Mutating a nanobody against a molybdopterin synthase sulfur carrier subunit

The target is the molybdopterin synthase sulfur carrier subunit from candidate division NC10, or possibly one domain of it: MGSLVRVRLFAPFDRLCGRRDVVAEFSGTPRLADVLLRLVEQHPALGGYILKRTGHGPVDFENYFLACVGETIVLPEDMIPDGTEVKLFVPHAGG

The starting nanobody is: QVQLVESVGGLVQPGDSLRLSCAASGPTFSILLTAWFRQVPGKEREFVSHIFRGGSTYYADSVEGRFTISRDSAKRTVYLQMNTLAPEDTAAYYCAAGLRFGSRSGPEGFYRSWGQGTLVTVSS

The predicted pose of the binder on its target:
Amino acid sequence: MGSLVRVRLFAPFDRLCGRRDVVAEFSGTPRLADVLLRLVEQHPALGGYILKRTGHGPVDFENYFLACVGETIVLPEDMIPDGTEVKLFVPHAGG
Amino acid sequence: QVQLVESVGGLVQPGDSLRLSCAASGPTFSILLTAWFRQVPGKEREFVSHIFRGGSTYYADSVEGRFTISRDSAKRTVYLQMNTLAPEDTAAYYCAAGLRFGSRSGPEGFYRSWGQGTLVTVSS
């Protein structure tokens, strides 16, 4: 089996998805980038808020949101182990 | 312990410019991003701008186009260039640093280090 990752959504992402949590399964151990891409695939309304418009080349991510596991901010290249809860939030009030 | 010290603010006229600085000391390597906030007495603190360690920037709608955040890594200092100031920009301005490790989970408590605040007054 693979990895199970739970993404807890804080404002505005919870309102855009209509739920506070999304669960995704991966065949191996994903990076945060893989988790974010799967999240947008399952919930296209998030695309304009998570994906950076680069025109050409590889997909990049917006910088106004953060992801954390426990008390650690995780970056797109970081591995996300099985059973991890990732919190997705904007690091400013009223965003 | 990361410590932040803001420059002295000021009293300016509408249309003027003012540049604020936020000098960081201590283990500044641990800073993931530095942000500016402002607060008018009796109102909630408002996000102004932030800059990531990698240089990417983001602005609140109310200041985009007028304010510019930048960083001088050699001086360990983040700047807020405020142009076309209006009375609505009158507030206490605070810089804050969010760390990669030891930060609180979620949107509350992420910023572990704060400056003391500096007053900017734009006369009417």
């Amino acid at each position: 089996m693979g990895s199970l990752v739970r993404v807890r959504l804080f404002a505005p992402f919870d309102r855009l998805c209509g739920r506070r949590d999304v669960v995704a399964e991966f065949s191996g151990t994903p990076r945060l980038a893989d988790v974010l891409l799967r999240l947008v695939e399952q919930h296209p309304a998030l695309g304009g808020y998570i994906l950076k418009r680069t025109g050409h080349g590889p997909v990049d991510f917006e910088n106004y949101f953060l992801a954390c596991v426990g008390e650690t901010i995780v970056l797109p290249e970081d591995m996300i182990p099985d059973g991890t809860e990732v919190k997705l939030f904007v690091p400013h009030a009223g965003g | 312990q990361v410590q932040l010290v803001e420059s002295v603010g000021g009293l300016v006229q509408p249309g003027d410019s003012l540049r604020l600085s936020c000098a960081a000391s201590g283990p500044t390597f641990s800073i993931l991003l530095t942000a500016w906030f402002r607060q008018v007495p009796g109102k909630e603190r408002e996000f102004v701008s932030h800059i990531f360690r990698g240089g990417s920037t983001y602005y609140a709608d109310s200041v985009e186009g007028r304010f510019t955040i930048s960083r001088d890594s050699a001086k360990r200092t983040v700047y807020l260039q405020m142009n076309t100031l209006a009375p609505e920009d009158t507030a206490a301005y605070y810089c804050a640093a969010g760390l990669r490790f030891g930060s609180r989970s979620g949107p509350e408590g992420f910023y572990r280090s704060w400056g003391q605040g500096t007053l900017v007054t734009v006369s009417s």

Residues are numbered sequentially along each chain, not by an antibody scheme. All structures and outcomes here are computed, and none has been checked by experiment.

The nanobody's CDR3 loop runs along target residues E71 to I73 and covers a hydrophobic patch that includes L66, F89 and P91. CDR1 touches the same patch, CDR2 sits by target N63, and framework residues F37 and F47 meet target H92. Mutations are always in the binder, and each mutant is built on and compared with the running best, initially this design.

1. Y111N changes a CDR3 tyrosine that rests on target P91 and hydrogen-bonds to its backbone. True or false: this mutant is predicted to outperform the starting design in binding. Prediction: False, it would underperform badly. No reliable bound structure emerges. Asparagine is probably too short and polar to replace a ring lying against proline.

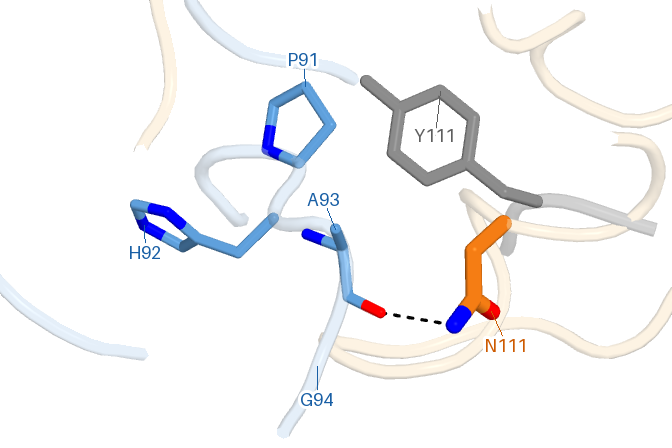
Y111N near target P91 and H92, with the old side chain gray, the new one orange and target residues blue. In every panel, a dashed line is a polar contact in that particular model; the text goes by what most predictions agree on, which may be fewer bonds.

2. G54R changes a CDR2 glycine with no steady target contact, and G106I a CDR3 glycine that grazes target C68, K87 and F89. Do they make the binder stickier in the model? Prediction: No, far less sticky. The binder cannot be placed with confidence. Either larger side chain could crowd the interface or restrict its loop.

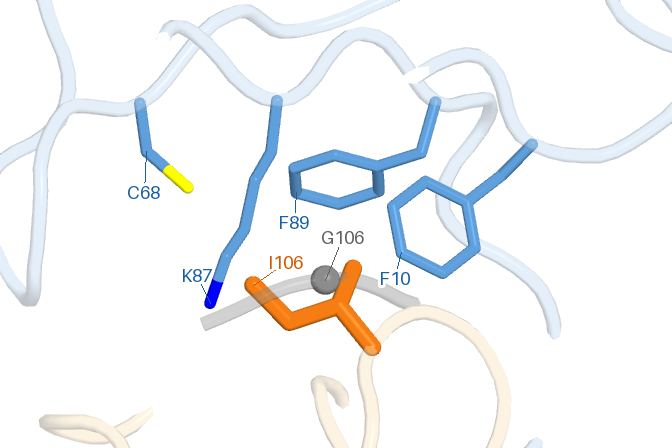
G106I near target F10, C68, K87 and F89.

3. F101Y and P107I change CDR3 residues that lie against target T72 and against F10 and F89, respectively. Are they expected to damage the interface? Prediction: No, binding likely holds. Y101 keeps T72, I107 keeps F10 but loses F89, and binder T57 gains a backbone hydrogen bond to target N63. The swaps may be mild or may offset each other, and neither is kept.

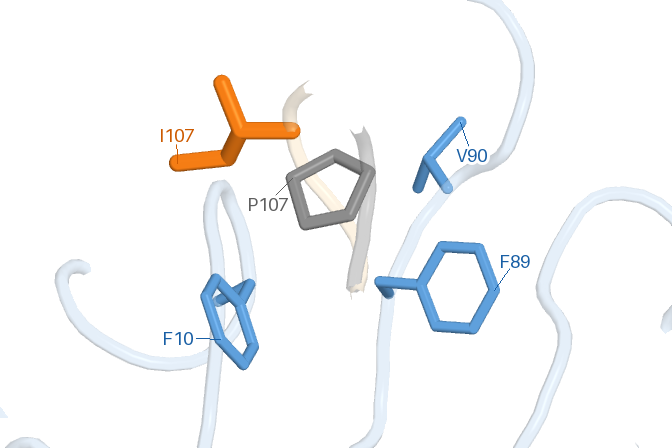
P107I near target F10, F89 and V90.

4. L32F changes a CDR1 leucine touching target I73, and F52R a CDR2 phenylalanine touching L66. True or false: this mutant would beat the running best in modelled binding. Prediction: True, it would outperform it. F32 spans target L66, I73 and L75, while R52 lies along N63 and hydrogen-bonds to the backbones of N63 and F65. Binder T57 replaces S56 as a hydrogen-bond partner of N63. The pair seems to match a ring to hydrophobic surface and a donor to exposed backbone, and both mutations carry forward.

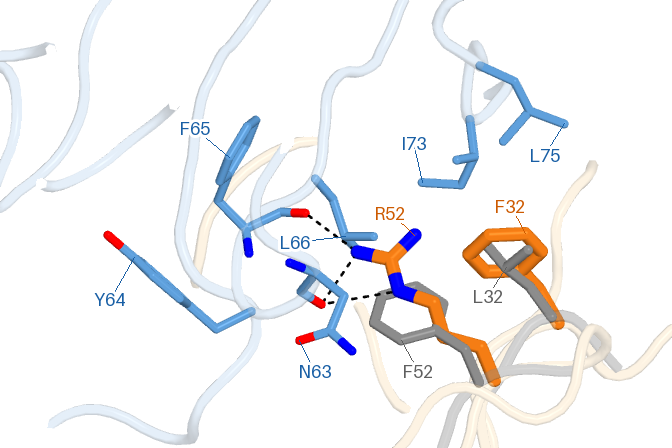
F52R and L32F near target N63, F65, L66, I73 and L75.

5. H50N changes a CDR2 histidine bonded to the backbone of target N63, and S103Y a CDR3 serine that shares a backbone hydrogen bond with E71. Is the mutant predicted to be stickier? Prediction: No, less sticky. N50 has no steady contact, Y103 trades its bond for packing on target C68, E71, I73 and F89, and binder R100 leaves target L75. The added packing apparently cannot repay these losses.

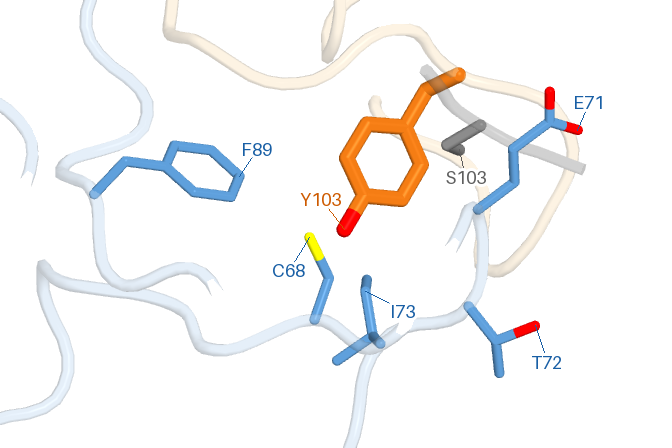
S103Y near target C68, E71, I73 and F89.

6. L99G removes a CDR3 side chain that only brushes target I73. Does this damage the modelled interface? Prediction: No, it likely benefits binding. G99 still just brushes I73, and binder S105 loses its hydrogen bond to the backbone of target G70. The contacts do not explain the gain, though glycine may let the loop settle more comfortably. L99G carries forward.

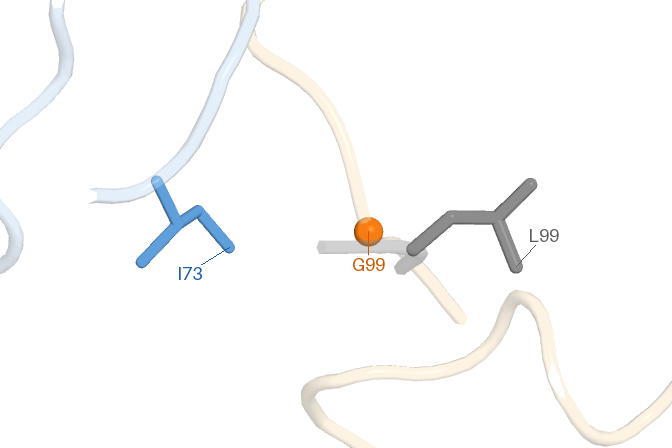
L99G near target I73.

7. G102F adds a ring at a CDR3 position with no steady contact in the current model. True or false: predicted binding would surpass the running best. Prediction: False, it would fall short. F102 lies on target C68, E71 and I73 and forms a backbone hydrogen bond with E71. The loss despite these contacts suggests that the loop needs glycine's small size or flexibility.

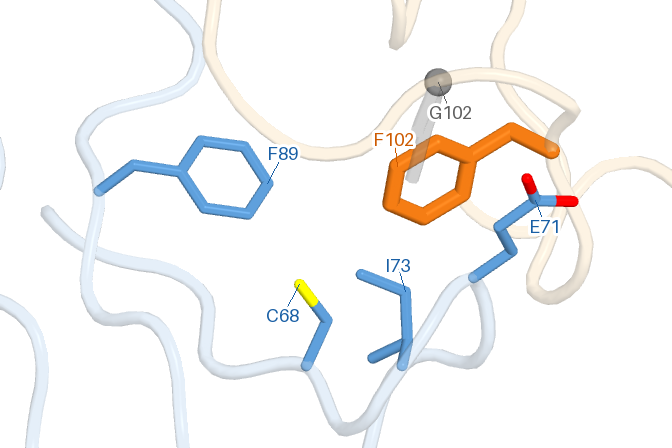
G102F near target C68, E71, I73 and F89, with the old binder laid onto the new pose.

8. G106I, alone this time, changes a glycine that currently makes no steady contact. Is the binder expected to become stickier? Prediction: No, much less sticky. I106 reaches target C68 and F89, but binder Y111 loses its bond to target P91, and binder Y58 leaves N63. A branched side chain here probably disturbs how the whole binder sits.

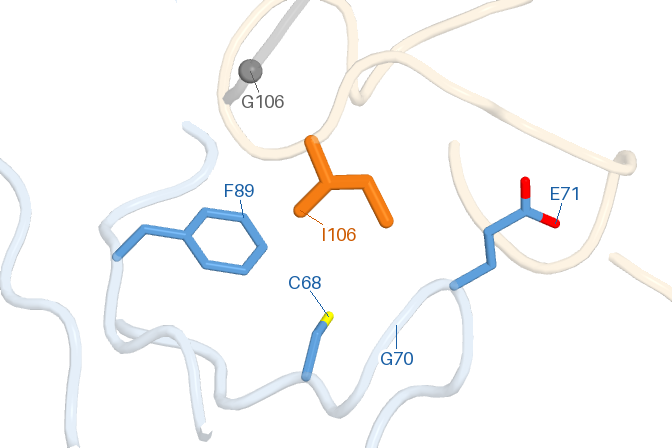
G106I near target C68, G70, E71 and F89.

9. F101R replaces a ring that, in the current model, contacts target F10, C68, E71, K87 and F89, with a backbone hydrogen bond to E71. Is the interface predicted to be damaged? Prediction: Yes, binding likely suffers. R101 merely skims E71 and T72. A flexible, charged chain seems a poor substitute for the ring, even beside a glutamate.

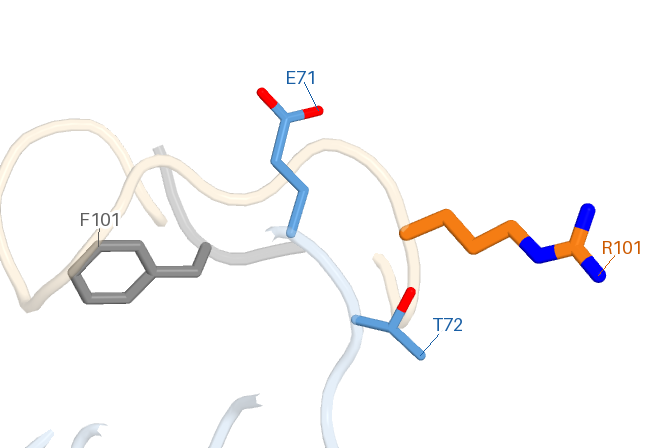
F101R near target E71 and T72, with the old binder laid onto the new pose.

10. F110M changes the CDR3 phenylalanine nestled among target L66, I73, F89 and P91. True or false: this mutant would outdo the running best in computed binding. Prediction: False, it would do far worse. The model finds no convincing placement. Methionine is hydrophobic too, so the patch probably needs the ring's broad, rigid shape.

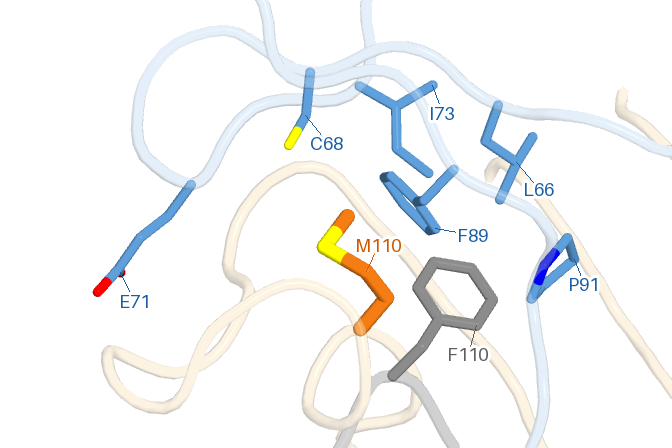
F110M near target L66, I73, F89 and P91.

11. F32Y adds a hydroxyl to the ring on target L66, I73 and L75, and R52K replaces the arginine bonded to the N63 and F65 backbones. Do they make the modelled binder stickier? Prediction: No, far less sticky. Y32 loses L66, K52 loses the F65 bond, and binder Y58 slips off N63. Lysine may be unable to bridge the backbone as arginine does, or the hydroxyl may suit the hydrophobic patch poorly.

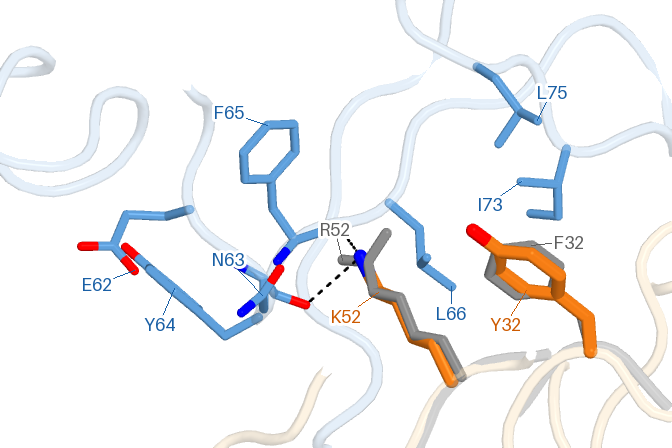
R52K and F32Y near target N63, F65, L66, I73 and L75.

12. F110L puts leucine in place of the ring contacting target L66, I73, F89 and P91. Is this expected to harm the interface? Prediction: Yes, binding likely suffers greatly. L110 misses F89 and binder L33 loses target L66, although binder S56 now rests on N63. As with methionine, hydrophobicity without the ring appears insufficient.

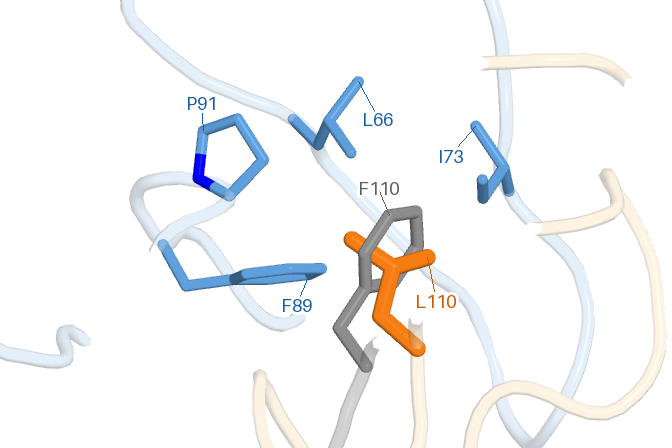
F110L near target L66, I73, F89 and P91.

13. G54R returns at the CDR2 glycine lacking steady contact, now with S56G at a serine that grazes target N63. True or false: the pair is predicted to bind better than the running best. Prediction: True, it would come out ahead. R54 forms a salt bridge with target E77, G56 still grazes N63, and binder R52 gains a further hydrogen bond to N63. Charge pairing and extra room for R52 may both help, and both mutations carry forward. G106I now looks the likelier cause of mutant 2's result.

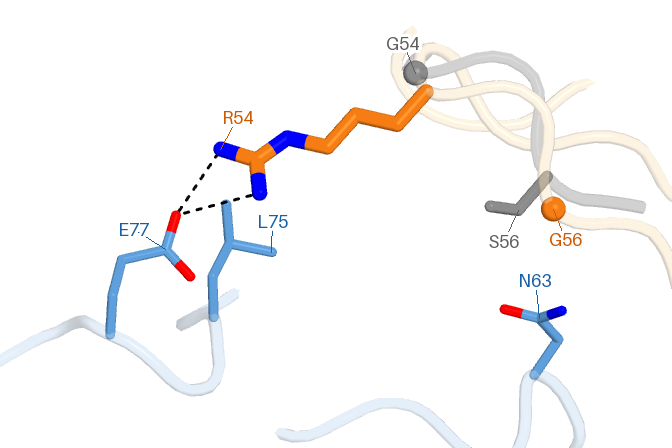
G54R and S56G near target N63, L75 and E77.

14. G56S restores serine at the glycine skimming target N63, and S103T changes the serine whose backbone bonds to E71. Is the result stickier in the model? Prediction: No, less sticky. S56 hydrogen-bonds to N63 while binder R52 loses its extra bond there, hinting that they compete. T103 only brushes E71.

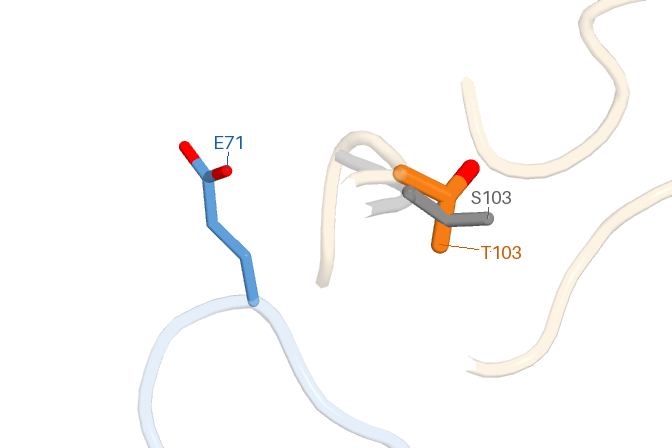
S103T near target E71.

15. G102F changes a glycine now sharing a backbone hydrogen bond with target E71, and E108D shortens a CDR3 glutamate that grazes A93. Do they damage the predicted interface? Prediction: Yes, binding likely suffers severely. F102 keeps the bond and covers target C68, E71, I73 and F89, binder S105 meets K87, and D108 has no steady contact. Binder R52 and T57 lose bonds to N63, so bulk in CDR3 may be unsettling CDR2, though E108D could contribute.

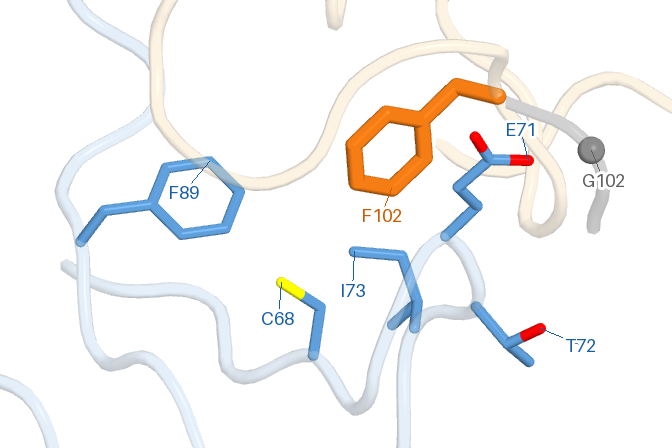
G102F near target C68, E71, I73 and F89.

16. F101Q replaces the ring now resting on target T72, and G102F again changes the glycine bonded to E71. True or false: modelled binding would exceed that of the running best. Prediction: False, it would fall far behind. Q101 stays on T72 and adds a hydrogen bond to it, and F102 sits as in mutant 15. However, binder R52 and T57 lose bonds to N63, and R54 loses its salt bridge to E77. Local gains again seem to cost CDR2 its hold.

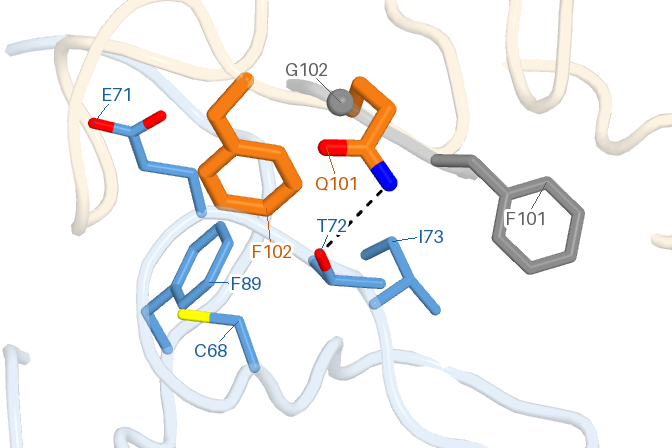
G102F and F101Q near target C68, E71, T72, I73 and F89, with the old binder laid onto the new pose.

17. G98L changes a CDR3 glycine with no steady contact, and G106I the one brushing target C68 and F89. Are they predicted to make the binder stickier? Prediction: No, much less sticky. No dependable complex emerges. G106I is already costly alone, so this reveals little about G98L.

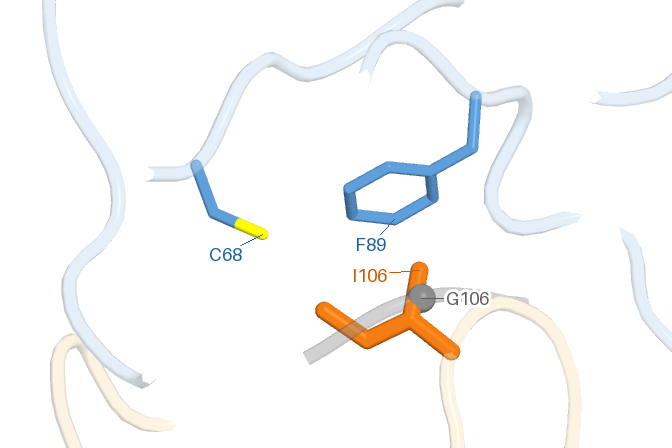
G106I near target C68 and F89.

18. S103T, by itself, changes the serine that shares a backbone hydrogen bond with target E71. Does it damage the modelled interface? Prediction: No, binding likely holds. T103 only skims E71, so this bond appears dispensable, and the loss in mutant 14 points to G56S. The mutation is not kept.

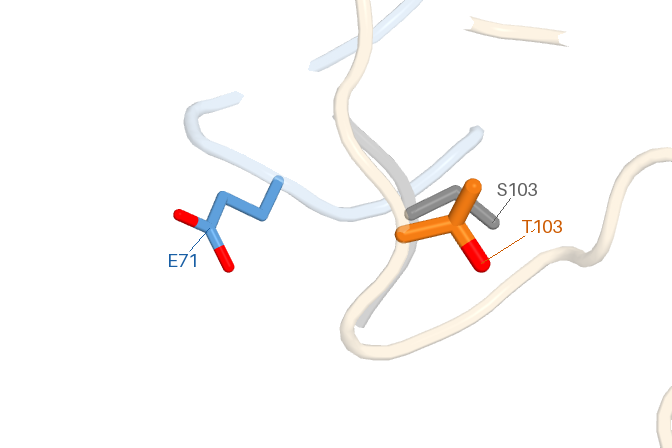
S103T near target E71.

The overall best is mutant 13, which carries L32F, F52R, G54R, S56G and L99G. It is predicted to bind far better than the starting design, with a confidently modelled interface: QVQLVESVGGLVQPGDSLRLSCAASGPTFSIFLTAWFRQVPGKEREFVSHIRRRGGTYYADSVEGRFTISRDSAKRTVYLQMNTLAPEDTAAYYCAAGGRFGSRSGPEGFYRSWGQGTLVTVSS

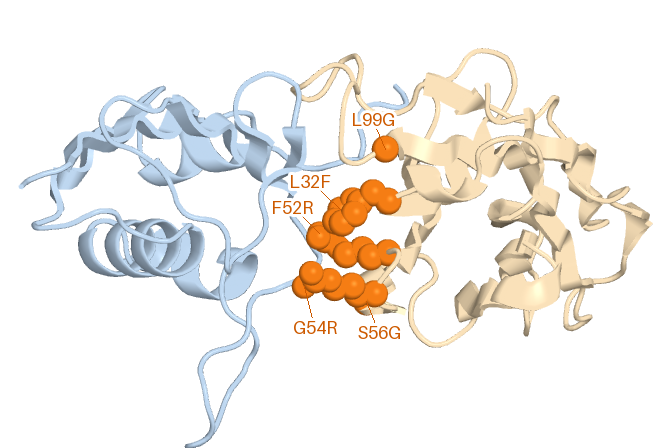
The final complex, with the target pale blue, the binder pale orange and side chains that differ from the start as orange spheres.

The predictions favor aromatic rings on this target's hydrophobic face: binder F110 among target L66, I73, F89 and P91, Y111 on P91, and F32 by I73 and L75. Position 101 also prefers a ring, with phenylalanine or apparently tyrosine serving. Binder R100, bonded to the I73 backbone and paired with D78, and F37, F47 and Y58 around target H92 all contribute contacts, but are never mutated.

On the polar side, the predictions favor H50 and R52 donating hydrogen bonds to the backbone around target N63, R54 beside E77, and glycine at 56, although most of these are tested only in pairs. Within CDR3 they favor glycine at 99, 102 and 106, and tolerate serine or threonine at 103. They argue against replacing the rings at 110 and 111 with smaller side chains, and against adding bulk at 102 or 106, where new contacts come with weaker predicted binding.